# A strand, a helix and a tail: a minibinder on a haloarchaeal acetyltransferase

Our target is a putative acetyltransferase from Haloferacales, possibly one domain of it: MEIHEPESAAQVRAGRELTVRAWAEGYGDILSTEALSTIEEVMLDQDFEQELAEFTGTGIDNRAFVAVADDEPADSPAVVGWVTLLWDAEWTNEFVGEDEAELRACYVDPDHQGTGVGAALVETALSHVPEGCERLVLETFEAYDGGREFYEAKGFEQRGTGEIVVVGEQNPSVIYERDC

The starting minibinder, 63 residues long, is our first reference: MKIKLLLAKHKGKLFFVTIDVDDDGERRLSYSPRDEDDDDEDDSEEAREATRKFLRRYLFFIA

Every structure and every binding effect in this talk is a computed prediction; nothing here was measured.

The binder meets the target in three places. Strand 1 runs beside the target's Val165 to Gly168, with backbone hydrogen bonds from Leu6 and Leu7. Helix 1 lays Lys53, Phe54 and Arg57 against the target's Trp91, while Arg56 faces the target's acidic Glu51 and Glu54. The C-terminal tail, residues 58 to 63, threads between target strands, with Phe60 and Ile62 among nonpolar and aromatic neighbors. On strand 3, Arg27 pairs with the target's Glu41, and Leu29 and Tyr31 cover Val42.

## Glu49Asp

The first mutant shortens an acidic side chain on helix 1, and computed binding stays level. Glu49 only grazes the target's Gln50, and Asp49 makes no lasting contact. Elsewhere, Leu55 gains a backbone hydrogen bond to Arg16, and Phe60 reaches Trp23. The swap keeps the charge at a marginal position, which probably explains the tie. The reference stays as it was.

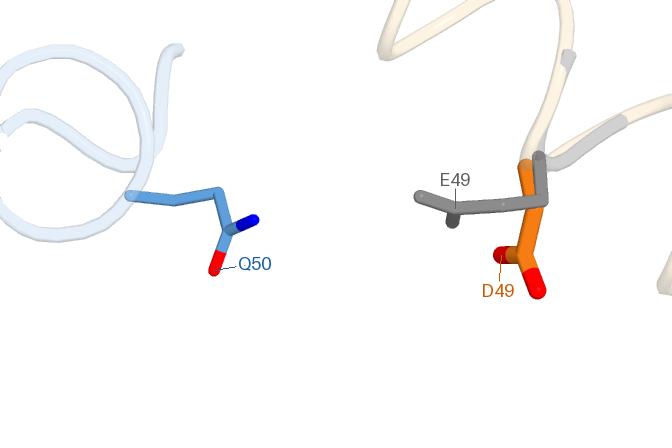
Close-up of Glu49Asp, with the old side chain in gray, the new one in orange and the target's Gln50 in blue. Dashes in these pictures mark polar contacts in a single prediction; the text counts only contacts that most of the models share.

## Ala8Thr

On strand 1, threonine replaces alanine, and this mutant outperforms the reference in silico. Ala8 makes only slight contact with the target's Val165; the Thr8 side chain hydrogen-bonds to that residue's backbone. His10 also gains a side-chain hydrogen bond to the backbone of Thr92. A small polar group beside exposed backbone is a likely reason for the gain. Thr8 joins the reference.

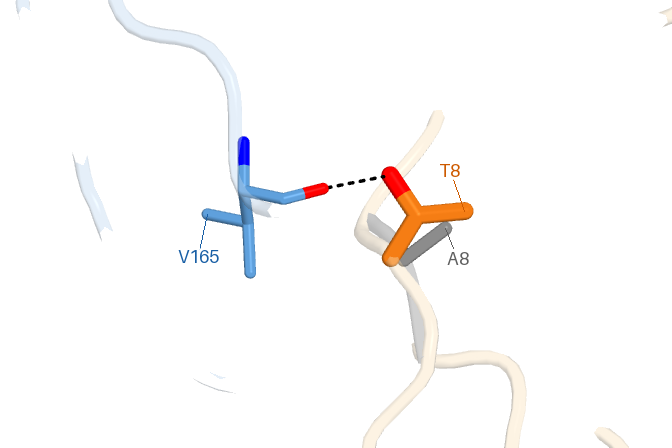
Close-up of Ala8Thr beside the target's Val165.

## Arg27Phe/Arg56Ile/Ala63Gly

Three swaps arrive together, on strand 3, on helix 1 and at the last residue, and computed binding goes down sharply. In the reference, Arg27 forms a salt bridge with the target's Glu41 and Arg56 forms one with Glu54. Ala63 nestles against Leu103, Leu138 and Tyr151, and its backbone bonds to Glu139 and Tyr151. The mutant's predicted pose is too uncertain to read new contacts from. Removing two positive charges that face acidic residues plausibly hurts, but the trial cannot divide the blame. All three swaps are dropped.

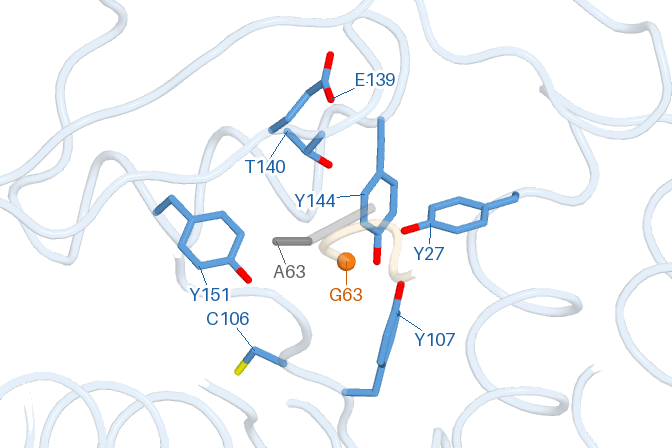
Close-up of Ala63Gly, with the target's Tyr27, Cys106, Tyr107, Glu139, Thr140, Tyr144 and Tyr151.

## Leu7Ser

This single swap on strand 1 is computed to be strongly unfavorable. Leu7 rests against the target's Val42 while its backbone pairs with Val167. With Ser7, the model again gives no pose it can trust, so the old contacts are all we can discuss. Serine is small and polar, probably a poor replacement for leucine against a valine. Leu7 stays.

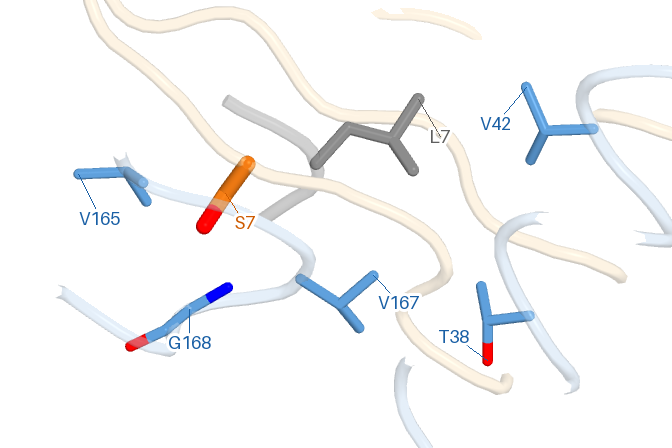
Close-up of Leu7Ser, laid onto the earlier design's pose, with the target's Thr38, Val42, Val165, Val167 and Gly168.

## Phe54Met

On helix 1, methionine takes over from phenylalanine, and the mutant outperforms the reference. Both side chains sit against the target's Trp91. Around them, His10 also moves onto Trp91, the Lys11 side chain hydrogen-bonds to the backbone of Glu90, and Arg57 touches Asn62. In exchange, Leu5 leaves Val167, Leu7 leaves Val42, and His10 gives up its bond to Thr92. Contacts come and go, so they don't clearly explain the gain. Met54 is carried forward.

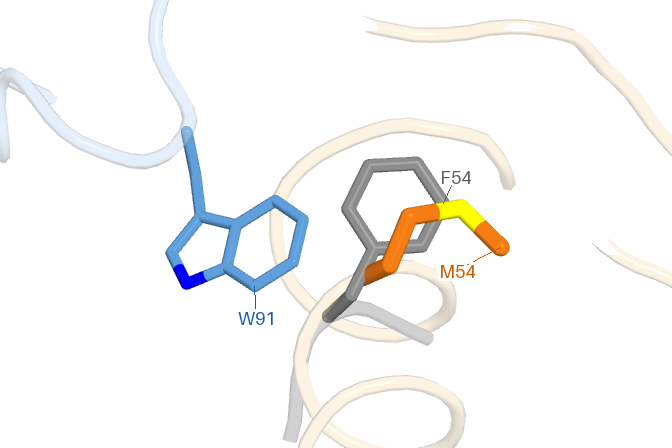
Close-up of Phe54Met against the target's Trp91.

## Tyr58Gly

Where the helix gives way to the tail, glycine removes a whole aromatic side chain, and the mutant underperforms in silico. Tyr58 hydrogen-bonds to the target's Asn93 and lies against Arg104; Gly58 keeps only the backbone hydrogen bond to Arg104. Leu7 regains Val42 and Phe60 finds Trp23, but His10 loses Trp91, Arg57 loses Asn62 and Phe60 loses Gln46. In this background, the missing side-chain contacts are the likely cost. Tyr58 stays.

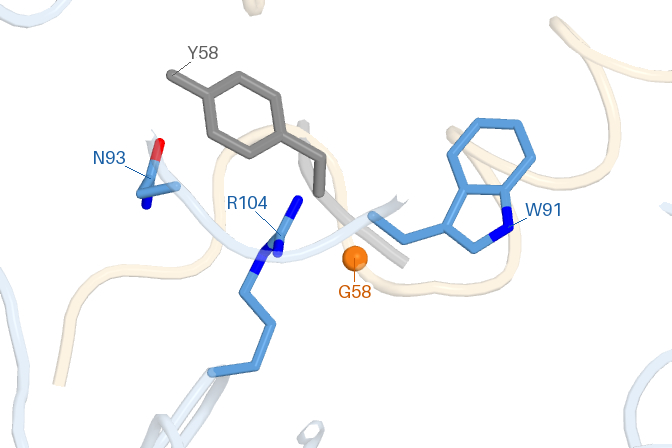
Close-up of Tyr58Gly near the target's Trp91, Asn93 and Arg104.

## Glu41Val/Leu59Val/Phe60Leu

One loop swap and two tail swaps together send computed binding far down. The binder's own Glu41 has no lasting contact before or after. Leu59 rests on the target's Ile39, and Val59 loses it. Phe60 touches Arg16, Val42, Met43 and Gln46; Leu60 keeps the middle two and trades the others for Trp23 and Ile39. Leu6, Leu7 and Arg56 pick up contacts, while Phe61 loses Thr84 and Ile62 loses a backbone hydrogen bond to Tyr27. The trio doesn't show which swap does the damage. None is kept.

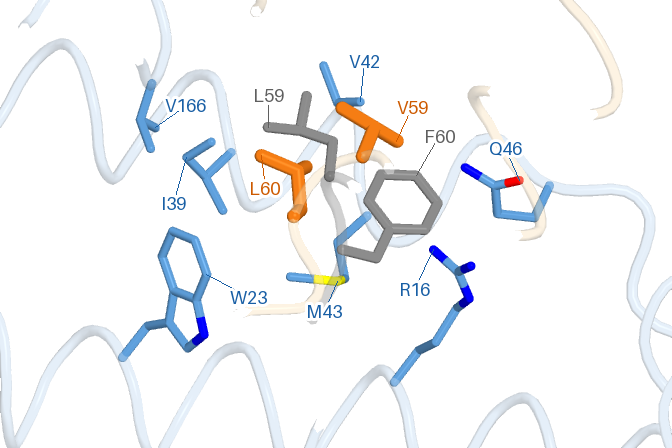
Close-up of Leu59Val and Phe60Leu, with the target's Arg16, Trp23, Ile39, Val42, Met43, Gln46 and Val166.

## Leu59Val

Now the valine at 59 stands alone, and it is computed to be highly unfavorable. It leaves the target's Ile39 and makes only slight contact with Val42 and Arg104. Leu5 and Leu7 gain neighbors, but Lys11 loses its bond to the Glu90 backbone, Leu55 loses Val42 and Phe60 loses Gln46. Valine's smaller side chain probably fills this nonpolar spot less well. Leu59 stays.

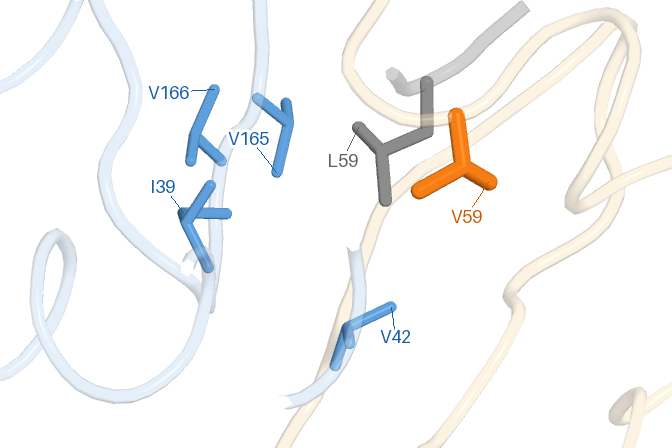
Close-up of Leu59Val near the target's Ile39, Val42, Val165 and Val166.

## Phe60Leu

Leucine at 60, tested alone, also sends computed binding far down. Yet Leu60 touches the same four target residues as Phe60: Arg16, Val42, Met43 and Gln46. The changes lie nearby: Leu55 loses Val42, and Ile62 loses both its packing and its backbone hydrogen bond with Tyr27, while Phe61 gains Arg16 and Ala63 gains Leu103. The contacts at position 60 don't account for so large a drop. Phe60 stays.

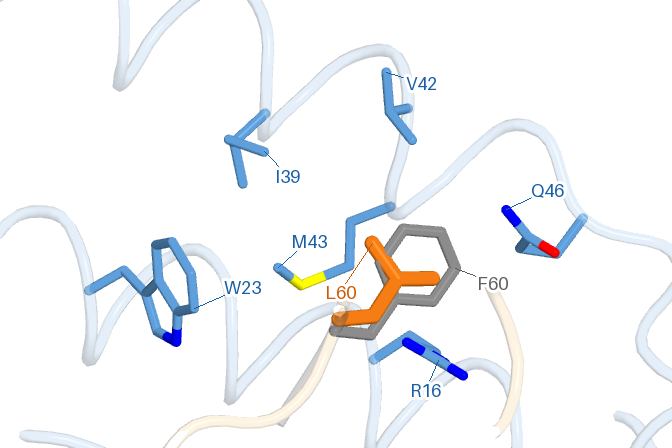
Close-up of Phe60Leu, with the target's Arg16, Trp23, Ile39, Val42, Met43 and Gln46.

## His10Phe/Tyr58Gly/Phe60Leu

Here the glycine and the leucine return, joined by phenylalanine on strand 1, and this mutant outperforms the reference. Phe10 exchanges His10's contacts with the target's Trp91 for Thr92 and Asn93. Gly58 keeps its backbone hydrogen bond to Arg104, and Leu60 narrows to Val42. Leu5 regains Val167, Leu7 regains Val42 and Lys11 touches Asn93. Against that, Leu55 loses Val42, and Arg57 loses Leu86 and a salt bridge with Asp88. Two of these swaps fail alone, so their value seems to depend on context; His10Phe has no solo test. All three enter the reference.

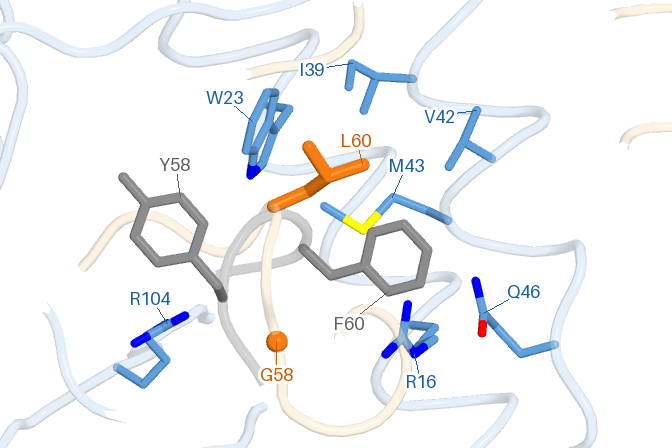
Close-up of Tyr58Gly and Phe60Leu, with the target's Arg16, Trp23, Ile39, Val42, Met43, Gln46 and Arg104.

## Phe10Tyr/Phe61Met

Tyrosine on strand 1 and methionine in the tail make a mutant that underperforms by a wide margin. Tyr10 shifts from the target's Thr92 and Asn93 to Trp91, where its side chain also hydrogen-bonds to the backbone. Met61 keeps Trp82, Arg104 and Ala105 but loses Arg16 and Met43. Losing the aromatic ring at 61 may matter, though the pair doesn't isolate it. Both phenylalanines stay.

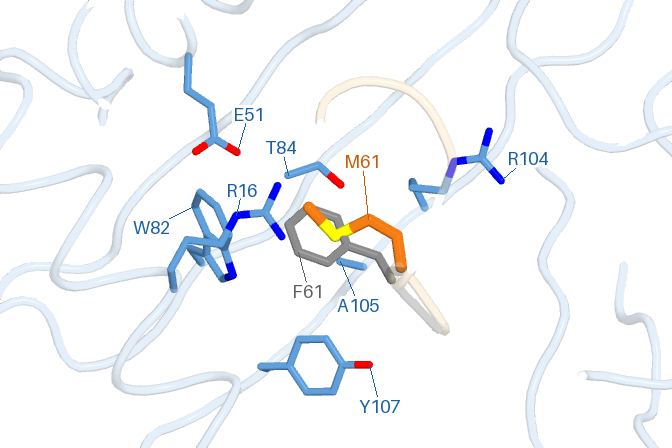
Close-up of Phe61Met, with the target's Arg16, Glu51, Trp82, Thr84, Arg104, Ala105 and Tyr107.

## Thr8Ala/Phe10His/Gly58Tyr

This mutant restores three starting residues, and computed binding goes down by a large margin. Ala8 loses the hydrogen bond to the target's Val165, while His10 bonds to the backbone of Trp91. Tyr58 gains a crowd: it lies against Leu86, Trp91, Thr92, Asn93, Glu102 and Arg104, with side-chain hydrogen bonds to Asn93 and Glu102. Meanwhile Arg57 loses its salt bridge with Glu54. More contacts at 58 evidently don't guarantee a better score for the whole, and the trial can't single out a culprit. The reference stands.

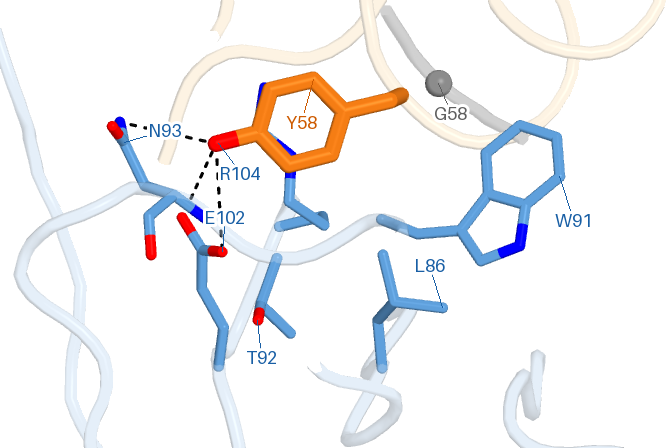
Close-up of Gly58Tyr, with the target's Leu86, Trp91, Thr92, Asn93, Glu102 and Arg104.

## Leu29Gly/Leu55Phe

One swap empties a position on strand 3 and the other enlarges one on helix 1; together they are computed to be strongly unfavorable. Leu29 covers the target's Glu41, Val42 and Asp45, and Gly29 merely brushes Glu41. Phe55 reaches Val42 but loses the backbone hydrogen bond to Arg16. Lys11 and Lys53 also lose contacts, despite a new salt bridge from Arg57 to Asp88. Glycine has no side chain to cover Val42, a plausible part of the loss. Both leucines stay.

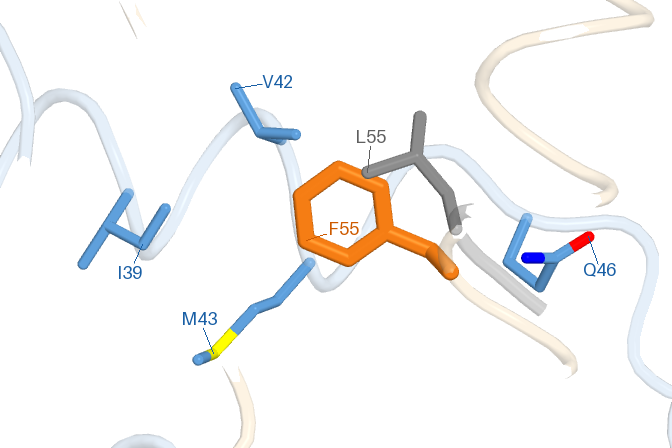
Close-up of Leu55Phe, with the target's Ile39, Val42, Met43 and Gln46.

## Pro33Val/Arg48Asn

These swaps sit on strand 3 and helix 1, away from the target, and the mutant outperforms the reference. Neither position has a lasting target contact before or after. What changes is elsewhere: Leu55 settles on Val42, and Leu60 reaches Ile39. Any benefit is presumably indirect, perhaps because valine suits a strand better than proline does. Both swaps are carried forward.

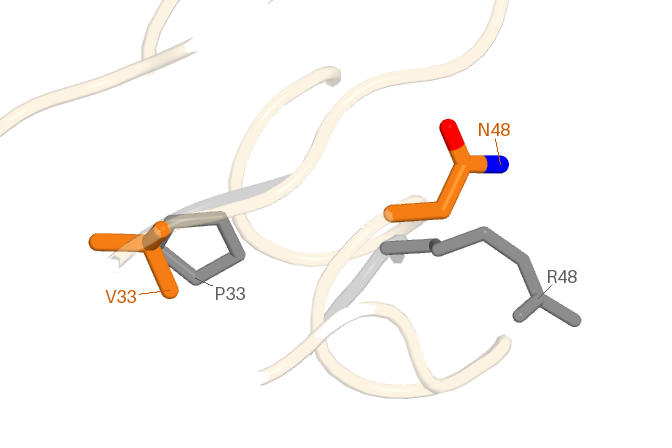
Close-up of Pro33Val and Arg48Asn, with no target residue close enough to be drawn.

## Leu6Met

On strand 1, methionine for leucine leaves computed binding unchanged. Both residues lie against the target's Val165 and Gly168, and both keep the backbone hydrogen bond to Gly168. The two side chains are similarly nonpolar, which fits the tie. Leu6 stays.

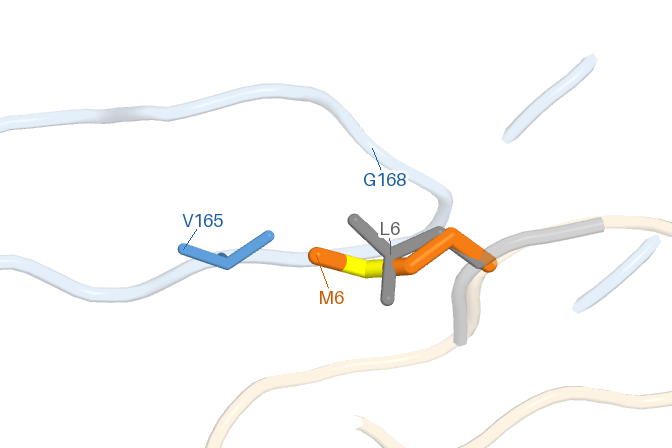
Close-up of Leu6Met beside the target's Val165 and Gly168.

## Leu55Ser

Serine on helix 1 underperforms the reference in silico. Ser55 keeps the backbone hydrogen bond to the target's Arg16 and adds one from its side chain, but leaves Val42. Val17 moves onto Val42, Arg56 onto Gln46 and Ala63 onto Leu103, without rescuing the result. The lost nonpolar contact probably outweighs the added polar one. Leu55 stays.

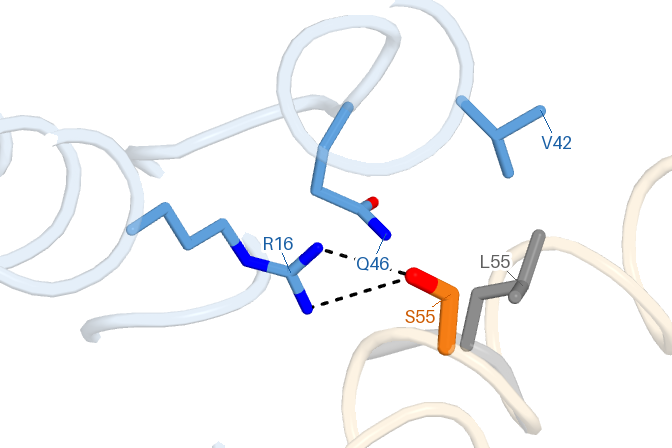
Close-up of Leu55Ser, with the target's Arg16, Val42 and Gln46.

## Thr8Ala/Phe10His/Gly58Phe

Alanine and histidine return to strand 1, now with phenylalanine at 58, and computed binding falls far below the reference. Ala8 again lacks the bond to the target's Val165. His10 hydrogen-bonds to the Glu90 backbone and rests on Trp91. Phe58 adds packing on Asn93 and Arg104 and keeps the backbone hydrogen bond to Arg104. The lost Thr8 bond may contribute, but the swaps are not separated. None is adopted.

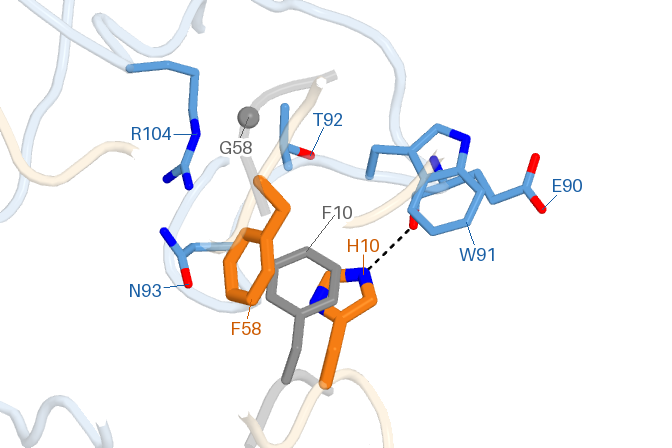
Close-up of Phe10His and Gly58Phe, with the target's Glu90, Trp91, Thr92, Asn93 and Arg104.

## The final design

The reference now standing is the overall best, computed to be far better than the start: MKIKLLLTKFKGKLFFVTIDVDDDGERRLSYSVRDEDDDDEDDSEEANEATRKMLRRGLLFIA

It carries Ala8Thr, His10Phe, Pro33Val, Arg48Asn, Phe54Met, Tyr58Gly and Phe60Leu.

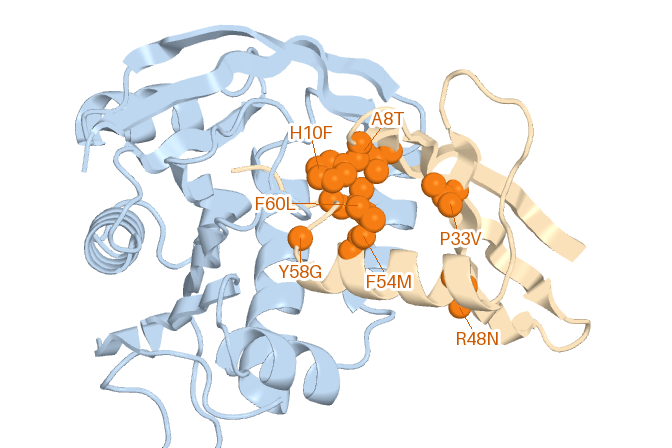
The whole final complex, with the target pale blue, the binder pale orange and the side chains that differ from the start as orange spheres.

## What this target wants from a binder

On strand 1, the predictions favor nonpolar side chains at 6 and 7, with leucine and methionine equivalent at 6 and serine strongly disfavored at 7. Threonine at 8 suits the exposed backbone of the target's Val165. Phenylalanine at 10 belongs to the best combination, but its own share is unknown.

The target's Val42 calls for nonpolar cover. Leucine at 55 is favored over serine, and Leu29 appears useful, though its loss was tested only alongside another swap. Near Trp91, methionine at 54 is preferred to phenylalanine.

The target's acidic residues, Glu41, Asp45, Glu54 and Asp61, form salt bridges with Arg27, Arg52, Arg56 and Arg57 in the final model. Keeping those positive charges looks prudent, although the one trial that removed any of them changed three positions at once.

In the tail, leucine at 59 is favored over valine, and Phe61 sits among Arg16, Met43, Trp82 and Tyr107, where an aromatic ring seems suitable. Positions 58 and 60 depend on their surroundings: glycine and leucine lose singly, yet win together with Phe10.

The predictions advise against polar or shortened side chains at the nonpolar contacts, and against judging a swap by its contact list alone.